Target, an acetyltransferase of the isoleucine patch superfamily: MLGNSRLIINGNFEIYPGAHIIIRENAILTLGSGFTNRHLKIRCLHRIDIGHDVAISENVTIWDGDAHEMGYQGYVKMAPVSIGNRVWIGTNVIILKSVTIGDSAVIEAGSVVTRNVPPNSLAAVIPPELLARLRLRPMNHNPALVKRR
Starting binder, an 80-residue minibinder: SLSDRNYYELRRPDPDSDDVIELRLYLPGIDLSDRDLIRAIAQEILARNGFTDYDLRMRPERDEDGEESVFVRAIRKDAQ

Co-folded model of the target and the binder:
Amino acid sequence: MLGNSRLIINGNFEIYPGAHIIIRENAILTLGSGFTNRHLKIRCLHRIDIGHDVAISENVTIWDGDAHEMGYQGYVKMAPVSIGNRVWIGTNVIILKSVTIGDSAVIEAGSVVTRNVPPNSLAAVIPPELLARLRLRPMNHNPALVKRR
Amino acid sequence: SLSDRNYYELRRPDPDSDDVIELRLYLPGIDLSDRDLIRAIAQEILARNGFTDYDLRMRPERDEDGEESVFVRAIRKDAQ
Repeated sequence: MLGNSRLIINGNFEIYPGAHIIIRENAILTLGSGFTNRHLKIRCLHRIDIGHDVAISENVTIWDGDAHEMGYQGYVKMAPVSIGNRVWIGTNVIILKSVTIGDSAVIEAGSVVTRNVPPNSLAAVIPPELLARLRLRPMNHNPALVKRR
Repeated sequence: SLSDRNYYELRRPDPDSDDVIELRLYLPGIDLSDRDLIRAIAQEILARNGFTDYDLRMRPERDEDGEESVFVRAIRKDAQ
């Protein structure tokens, strides 16, 4: 028996080849306008809203829930994802449950987004190699004793 | 490979000017009392985004969920 899954499209939304969109029973996926490049992956278990003038790059993943329940107190398996208007999402970005991305935000390629992103902001991962290099700065006076790597 | 990574949010309060740049740094693996390290991280992030020669004012913050971050207000030295 198929439930009441819904796909709502409120504007022109171009979807390039290789998209894999799953909308489970009683879930709602809403798309405004914009485009997504190749290999979009949406797993909508509850609710995903995507606004207007959104640009989504290649191989982006958007999940509003976990595939399996985790057995700890306070666990919420599903929570809505909301992507605002004029958002630009970079290649290989993963957006997880409960995330709101504010209007006009830019998400740097390769990010795993687990927290809300304010509007008008660039959100990006700090490269681990940058942090490793900076933590070694006080030890540069003894470079012969500190092996790189 | 979900998510307690170190990350930042960068904003230009005036989109037509680079006189002021705002950063928020989320650094769950870093001792936020190490002010010299935090300043170096902020300066490197600014430089990678094309913003050099700024005076930095930093303020540790904790949100309502207890998550710690560092707010950085960078003011271009030429703008003073």

The binder sits on a stretch near the end of the target chain. Its first strand pairs, backbone to backbone, with the target's strand from Ser121 to Val125, and its first helix lies against the target helix that carries Leu130, Leu131, Arg133, Leu134 and Arg135. Loop residues, among them Val112, Arg115, Pro118 and Asn120, border the strand. The site therefore offers greasy leucines and exposed positive charges side by side. Every structure and every change in binding described here is a computer prediction, not a measurement, and whether any of these designs really binds is unknown. Each candidate is compared with the best design so far and replaces it only if predicted to bind better.

Problem: Binder residue Glu44 sits on helix 1. What does the substitution E44R do?

Solution: It is predicted to bind far worse, so the starting design stays. Glu44 rests on the target's Leu130 and forms a salt bridge with its Arg133. The model gives no reliable placement for the new Arg44, so its contacts can't be read. The likely reason is charge: a positive side chain now faces a positive one.

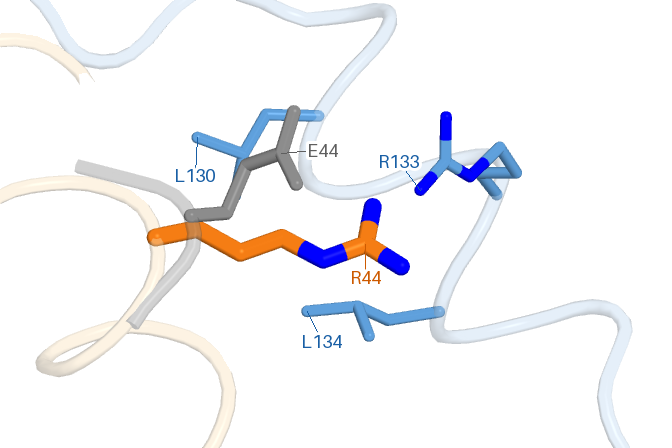
Close-up of E44R, with the old side chain gray, the new one orange, and the target's Leu130, Arg133 and Leu134 blue. These views use one predicted model apiece and draw its polar contacts as dashes; the text follows the consensus of the predictions, so the two can differ.

Problem: What if the candidate carries I41M + E67K, one substitution on helix 1 and one on strand 4?

Solution: It comes out behind in the prediction and isn't kept. Ile41 touches the target's Leu131 and Leu134; Met41 keeps Leu134 but trades Leu131 for Ile126. Glu67 has a salt bridge with the target's Arg115, whereas Lys67 sets a like charge beside it. That repulsion probably hurts, but the two changes come together and their shares can't be separated.

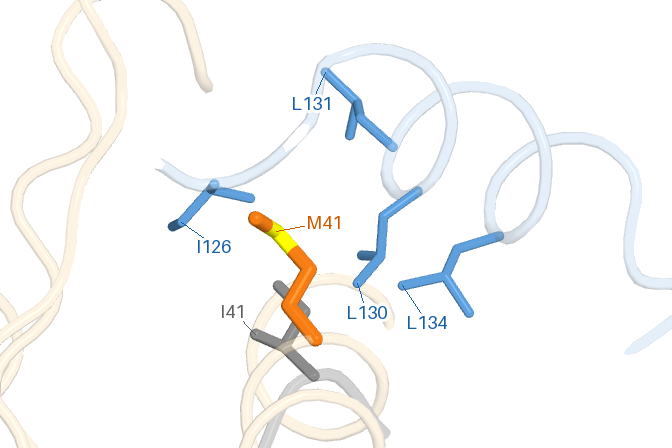
Close-up of I41M, with the target's Ile126, Leu130, Leu131 and Leu134.

Problem: Strand 1 takes E9A and R11E while helix 1 takes E44D, giving E9A + R11E + E44D. Is the result a stronger binder?

Solution: No, it is expected to be a weaker binder, and the starting design still leads. Asp44 keeps both the contact with the target's Leu130 and the salt bridge with Arg133. On the strand, Glu9 loses its firm contact with Pro118 on becoming a small alanine, and position 11 loses its hold on Asn120. The strand changes look the likelier cause, though the trio can't be untangled.

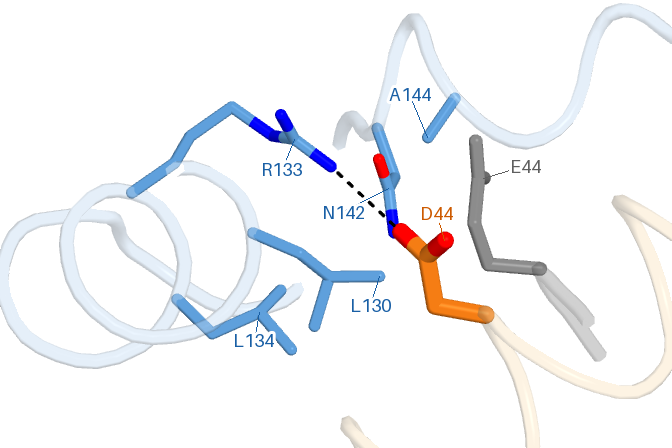
Close-up of E44D, with the target's Leu130, Arg133, Leu134, Asn142 and Ala144.

Problem: Now strand 1 receives an isoleucine and helix 1 a tyrosine: E9I + L37Y. How does this candidate fare?

Solution: It is predicted to bind better and becomes the best design so far. Ile9 lies against the target's Pro118, as Glu9 did, but offers a greasy surface instead of a charge. Tyr37 keeps Leu37's contacts with Leu134 and Arg135, and its side chain adds a hydrogen bond to the backbone of Leu131. Either change, or both, may be responsible.

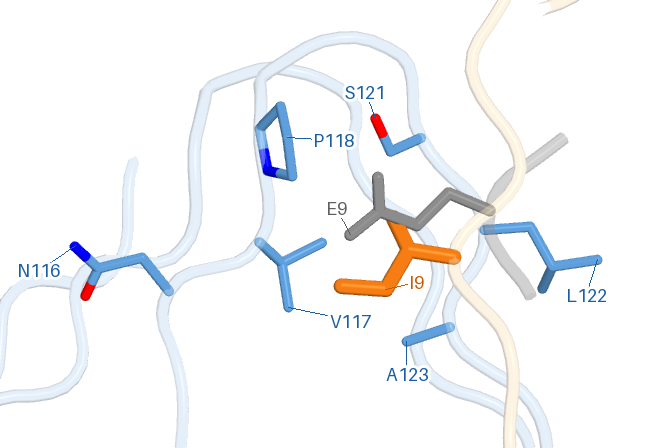
Close-up of E9I, with the target's Asn116, Val117, Pro118, Ser121, Leu122 and Ala123.

Problem: Tyr8 is on strand 1 and Leu27 in a loop. What follows from Y8F + L27H?

Solution: The prediction hardly moves, and the best design so far stands. Phe8 keeps the backbone hydrogen bond with the target's Ala124 and still covers Leu122, Ala124 and Ile126. Leu27 only grazes Ile126, and His27 has no lasting contact at all. Losing the tyrosine's hydroxyl seems to cost little, since the aromatic ring does the touching.

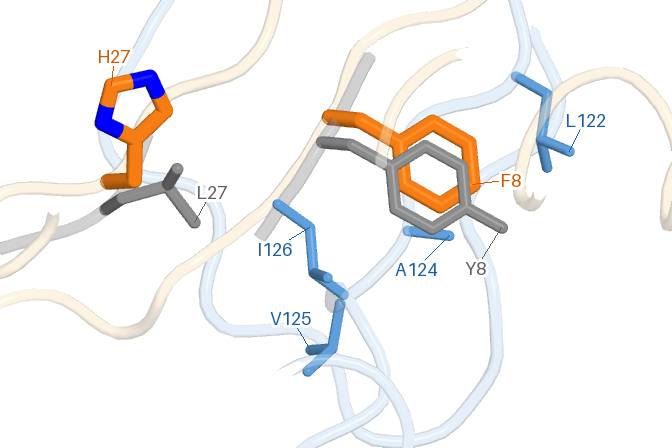
Close-up of Y8F from the pair Y8F + L27H, with the target's Leu122, Ala124, Val125 and Ile126.

Problem: The same strand substitution returns with a new partner on helix 1, as Y8F + Y37M. Does the partner matter?

Solution: The candidate is computed to be neither favorable nor unfavorable, and it isn't carried forward. Phe8 again reproduces Tyr8's contacts. Met37 gives up the hydrogen bond to the backbone of the target's Leu131 but remains against Leu134 and Arg135. Those shared contacts may be enough to hold the prediction level.

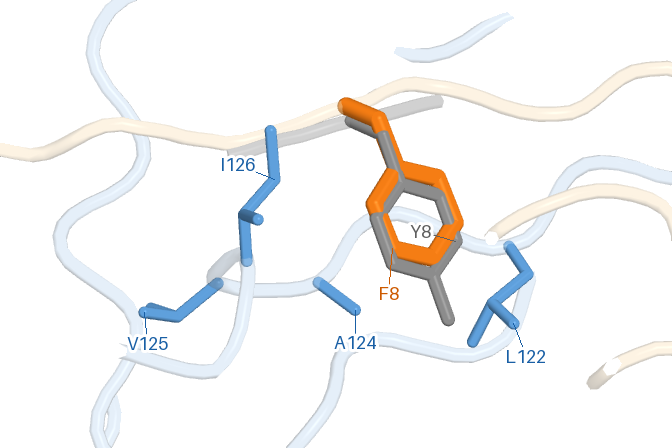
Close-up of Y8F from the pair Y8F + Y37M, with the target's Leu122, Ala124, Val125 and Ile126.

Problem: Ile41 faces the target from helix 1. What does I41Y, alone, do there?

Solution: It comes out far behind in the prediction and is dropped. Tyr41 still reaches the target's Leu131 and Leu134, just as Ile41 does, so its own contacts don't explain the size of the loss. Nearby, Ile30 comes away from Leu131, and Tyr37 shifts its hydrogen bond from the backbone of Leu131 to that of Leu134. The larger side chain may be disturbing its neighbors.

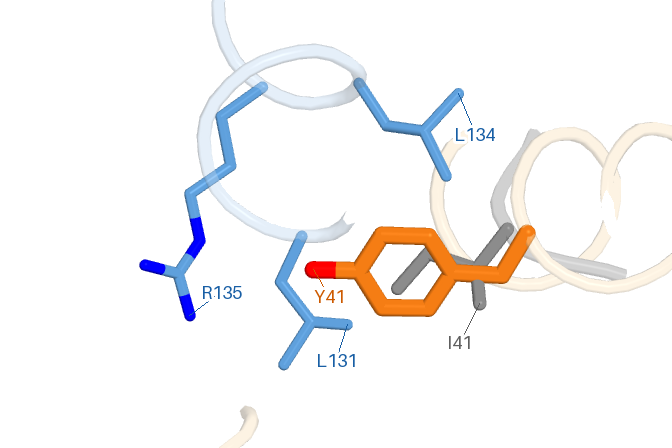
Close-up of I41Y, with the target's Leu131, Leu134 and Arg135.

Problem: Y8F + Y37L puts leucine, the starting residue, back at position 37. Is anything lost?

Solution: Nothing clear: the candidate is predicted to bind about as well as the best design so far, which stays. Leu37 lacks the hydrogen bond to the backbone of the target's Leu131 but keeps its place against Leu134 and Arg135. Phe8 holds Tyr8's contacts. The hydrogen bond at 37 appears helpful at most, not essential.

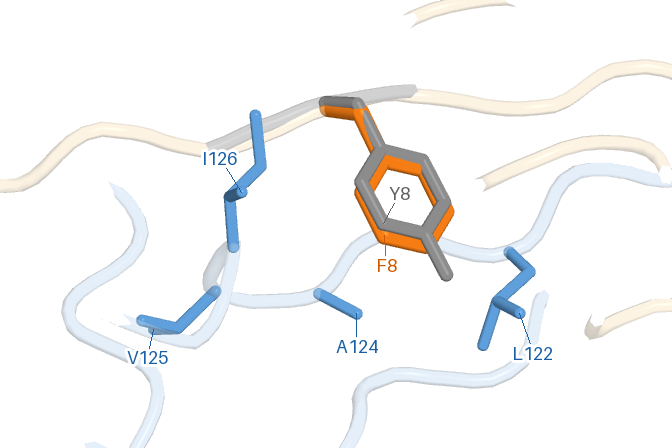
Close-up of Y8F from the pair Y8F + Y37L, with the target's Leu122, Ala124, Val125 and Ile126.

Problem: Two loop arginines change together in R5K + R12Q. Does the edge of the interface notice?

Solution: Barely; the candidate is level in the prediction and isn't adopted. Arg5 has only faint contact with the target's Gly110 and Val125, while Lys5 settles against Val112. Gln12 brushes Asn120 much as Arg12 does. With such light contacts to begin with, a small effect is unsurprising.

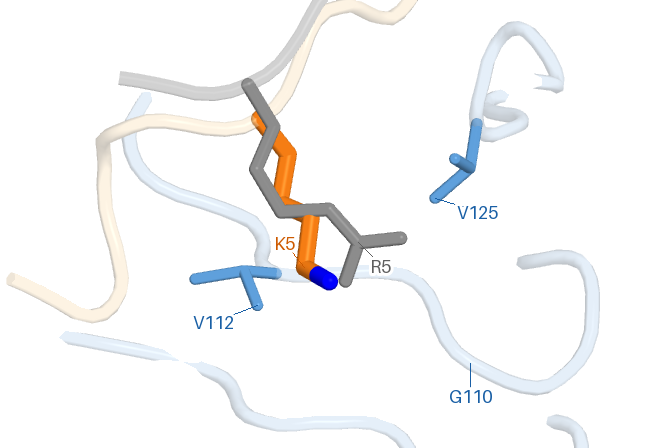
Close-up of R5K, with the target's Gly110, Val112 and Val125.

Problem: Tyr7 lies on strand 1. What does the single substitution Y7E bring?

Solution: It is predicted to bind better and becomes the best design so far. Tyr7 makes only light contact with the target's Arg115, Ala124, Val125 and Ile126. Glu7 forms a salt bridge with Arg115. Because this is the only change, the gain belongs to it, and the pairing of opposite charges is the natural explanation.

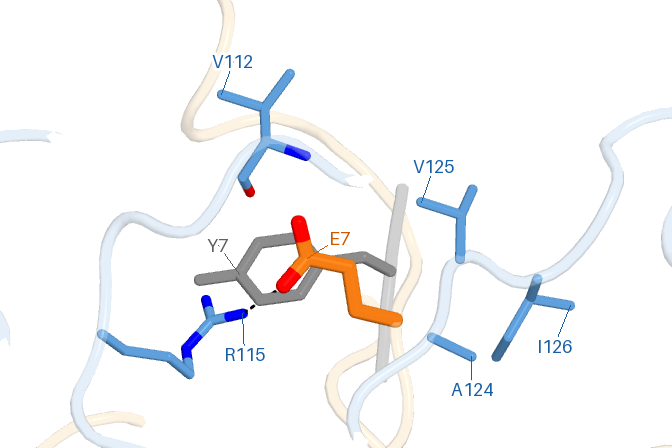
Close-up of Y7E, with the target's Val112, Arg115, Ala124, Val125 and Ile126.

Problem: Arg35 sits on helix 1. What is the effect of R35T?

Solution: The candidate is expected to be neither a stronger nor a weaker binder, so nothing is carried forward. Neither Arg35 nor Thr35 has a lasting contact with the target, which fits the flat result.

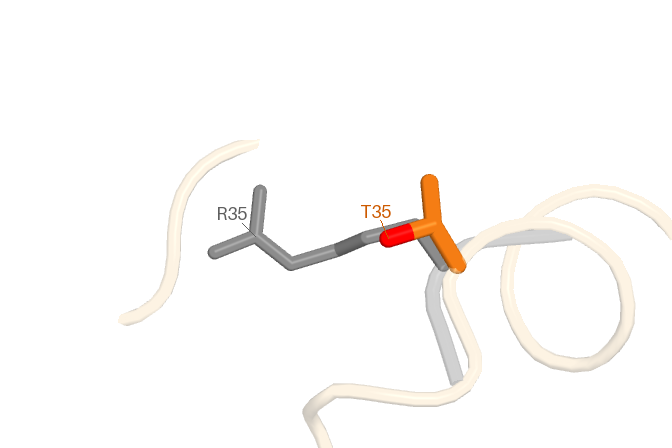
Close-up of R35T, where no target residue is close enough to be drawn.

Problem: Strand 2 takes L25I and strand 4 takes E67Q. Does L25I + E67Q change the prediction?

Solution: Not noticeably, and the best design so far remains. Ile25 skims the target's Ile126 as Leu25 does. Gln67, having no charge, loses Glu67's salt bridge with Arg115 and touches it only lightly. Glu7 still pairs with that arginine, which may soften the loss.

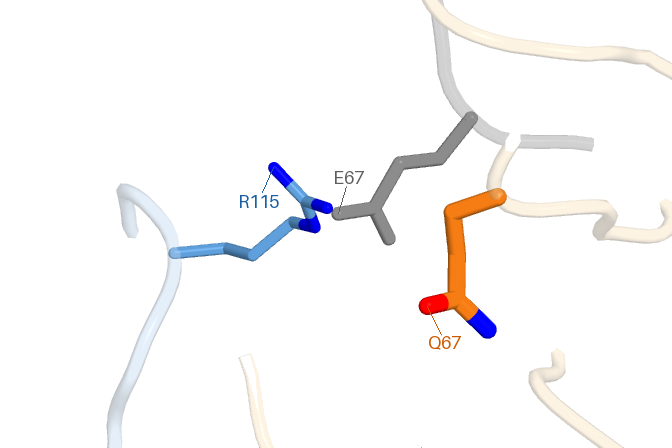
Close-up of E67Q, with the target's Arg115.

Problem: Can three scattered substitutions, L10I + R35T + P60V, on strand 1, helix 1 and strand 3, add up to something?

Solution: They come out even in the prediction, and none is kept. Ile10 preserves the backbone hydrogen bond with the target's Leu122 and also lies against that residue. Positions 35 and 60 have no lasting target contact before or after. Exchanging one greasy side chain for another of the same size is a mild change.

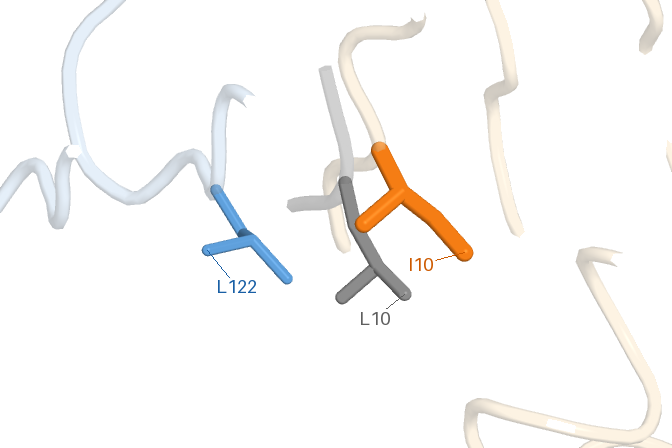
Close-up of L10I, with the target's Leu122.

Problem: R11E reverses a charge on strand 1, and D65E lengthens an acidic loop residue. What does R11E + D65E do?

Solution: The pair is computed to be neutral, so the best design so far holds. Glu11 rests against the target's Ser121 exactly as Arg11 does. Asp65 only grazes Asn116, and Glu65 loses even that. No charged target residue is in contact with position 11, which may be why its sign matters little here.

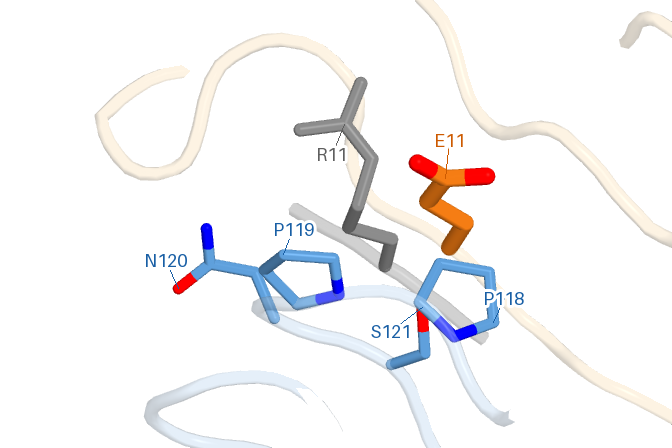
Close-up of R11E, with the target's Pro118, Pro119, Asn120 and Ser121.

Problem: Neighboring strand 1 positions change in Y8F + L10K. Can the strand take a lysine?

Solution: The candidate is predicted to bind worse and is set aside. Both residues keep their backbone hydrogen bonds, Phe8 with the target's Ala124 and Lys10 with Leu122. Elsewhere, Leu2 comes off Val112. Y8F is harmless in earlier pairs, so suspicion falls on L10K, whose charge sits against greasy Leu122, but this pair alone doesn't prove it.

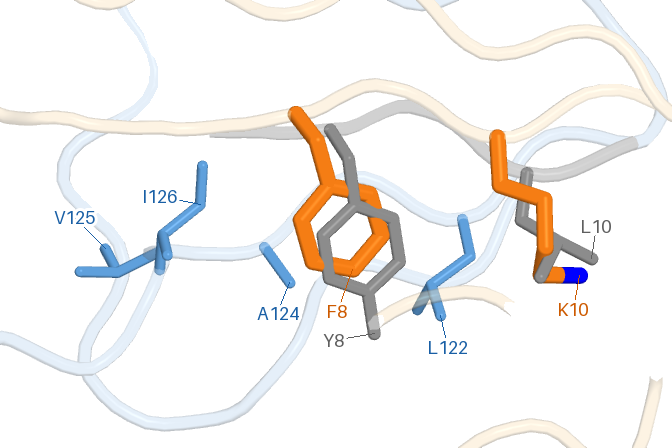
Close-up of Y8F + L10K, with the target's Leu122, Ala124, Val125 and Ile126.

Problem: What happens with D4E + E7D + Y37F, spread over a loop, strand 1 and helix 1?

Solution: The prediction stays about where it is, and the best design so far is unchanged. Asp7 keeps the salt bridge with the target's Arg115. Phe37 loses the hydrogen bond to the backbone of Leu131 but stays against Leu134 and Arg135. Position 4 has no lasting contact either way. The acid's charge seems to count for more than its length.

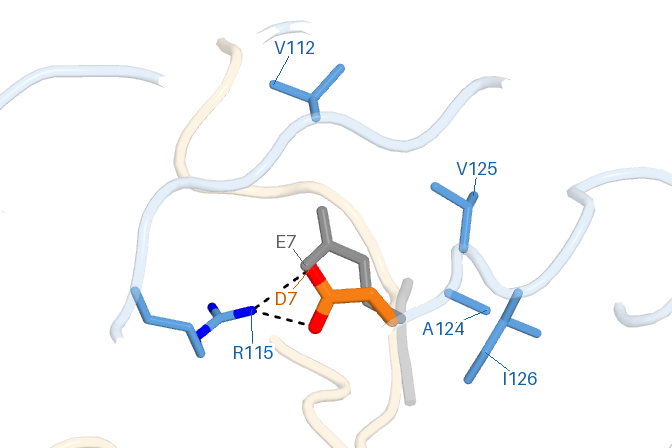
Close-up of E7D, with the target's Val112, Arg115, Ala124, Val125 and Ile126.

Problem: S1P + Y26W + P60V alters the first loop residue, strand 2 and strand 3. Is this worth keeping?

Solution: Yes: it comes out ahead in the prediction and becomes the best design so far. Trp26 lies against the target's Arg115 as Tyr26 does, with a larger aromatic surface. Positions 1 and 60 have no lasting target contact. Elsewhere, Arg5 gains a hydrogen bond to the backbone of Val112, Ile9 reaches Val117 and Arg11 reaches Pro118, while Leu2 leaves Val112. Trp26 is a plausible contributor, but the credit can't be assigned.

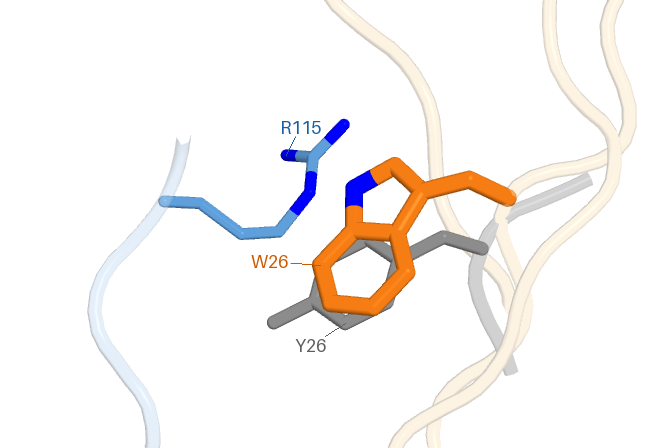
Close-up of Y26W, with the target's Arg115.

Problem: W26D + E44W adds an acid on strand 2 and removes one from helix 1. Is that a fair exchange?

Solution: Far from it: the candidate is expected to be a much weaker binder and is rejected. Asp26 does form a salt bridge with the target's Arg115, but Glu7 loses its own. Trp44 touches Pro127 and Leu130 and gives up both Leu134 and the salt bridge with Arg133. The whole binder also shifts on the target, so no single contact explains the drop, though the lost charge pair at 44 probably contributes.

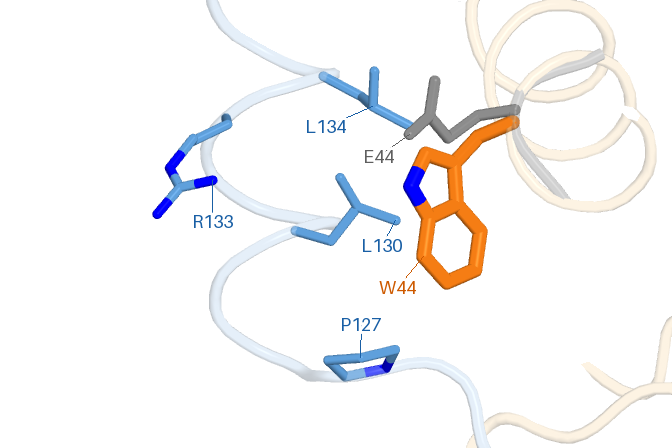
Close-up of E44W, with the target's Pro127, Leu130, Arg133 and Leu134.

Problem: At the end of strand 1 and in the loop after it, L10E + R12G changes two residues. Does the edge of the strand hold?

Solution: The candidate is computed to be highly unfavorable and isn't kept. Glu10 retains the backbone hydrogen bond with the target's Leu122, but Gly12 loses the one Arg12's backbone makes with Asn120. Arg5 also loses its hydrogen bond to the backbone of Val112. A charge placed near Leu122 and a weakened strand end may both contribute.

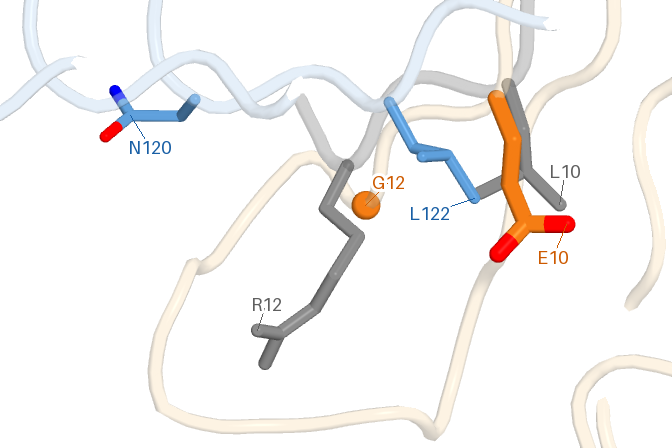
Close-up of L10E + R12G, with the target's Asn120 and Leu122.

The best design overall carries S1P + Y7E + E9I + Y26W + L37Y + P60V and is predicted to bind far better than the starting one: PLSDRNEYILRRPDPDSDDVIELRLWLPGIDLSDRDYIRAIAQEILARNGFTDYDLRMRVERDEDGEESVFVRAIRKDAQ

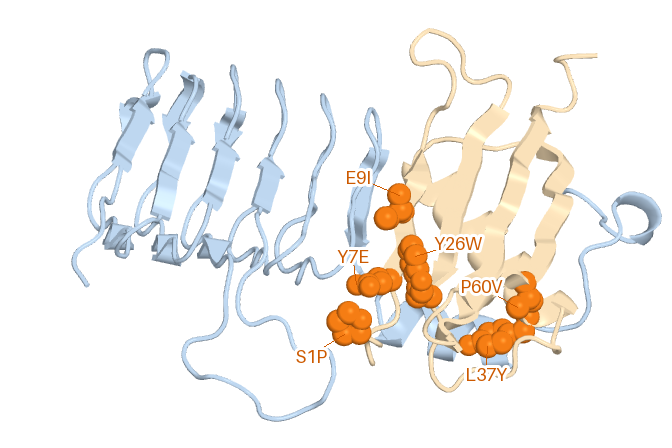
The whole final complex, with the target pale blue, the binder pale orange, and the side chains that differ from the start shown as orange spheres.

What does this target want from a binder? The predictions favor a first strand that pairs with the target's strand through the backbones of Asn6, Tyr8, Leu10 and Arg12. Within it, position 8 wants an aromatic ring, with tyrosine and phenylalanine about equal. Position 10 wants a greasy side chain, leucine or isoleucine; both candidates with a charge there fall behind, though each carries a second change. Position 9 probably likes isoleucine against Pro118.

Arg115 wants a negative partner. An acid at position 7 is the clearest gain, and aspartate seems to serve as well as glutamate. Glu67 adds to this but can apparently become glutamine while Glu7 is present; a lysine there is best avoided. A broad aromatic at 26 may help as well.

On helix 1, position 44 wants an acid facing Arg133, and arginine there is strongly disfavored. Position 41 wants to stay isoleucine: tyrosine alone costs a great deal, and methionine appears in a losing pair. Position 37 is forgiving, accepting tyrosine, phenylalanine, leucine or methionine against Leu134 and Arg135. Position 35, out of contact, offers little to gain.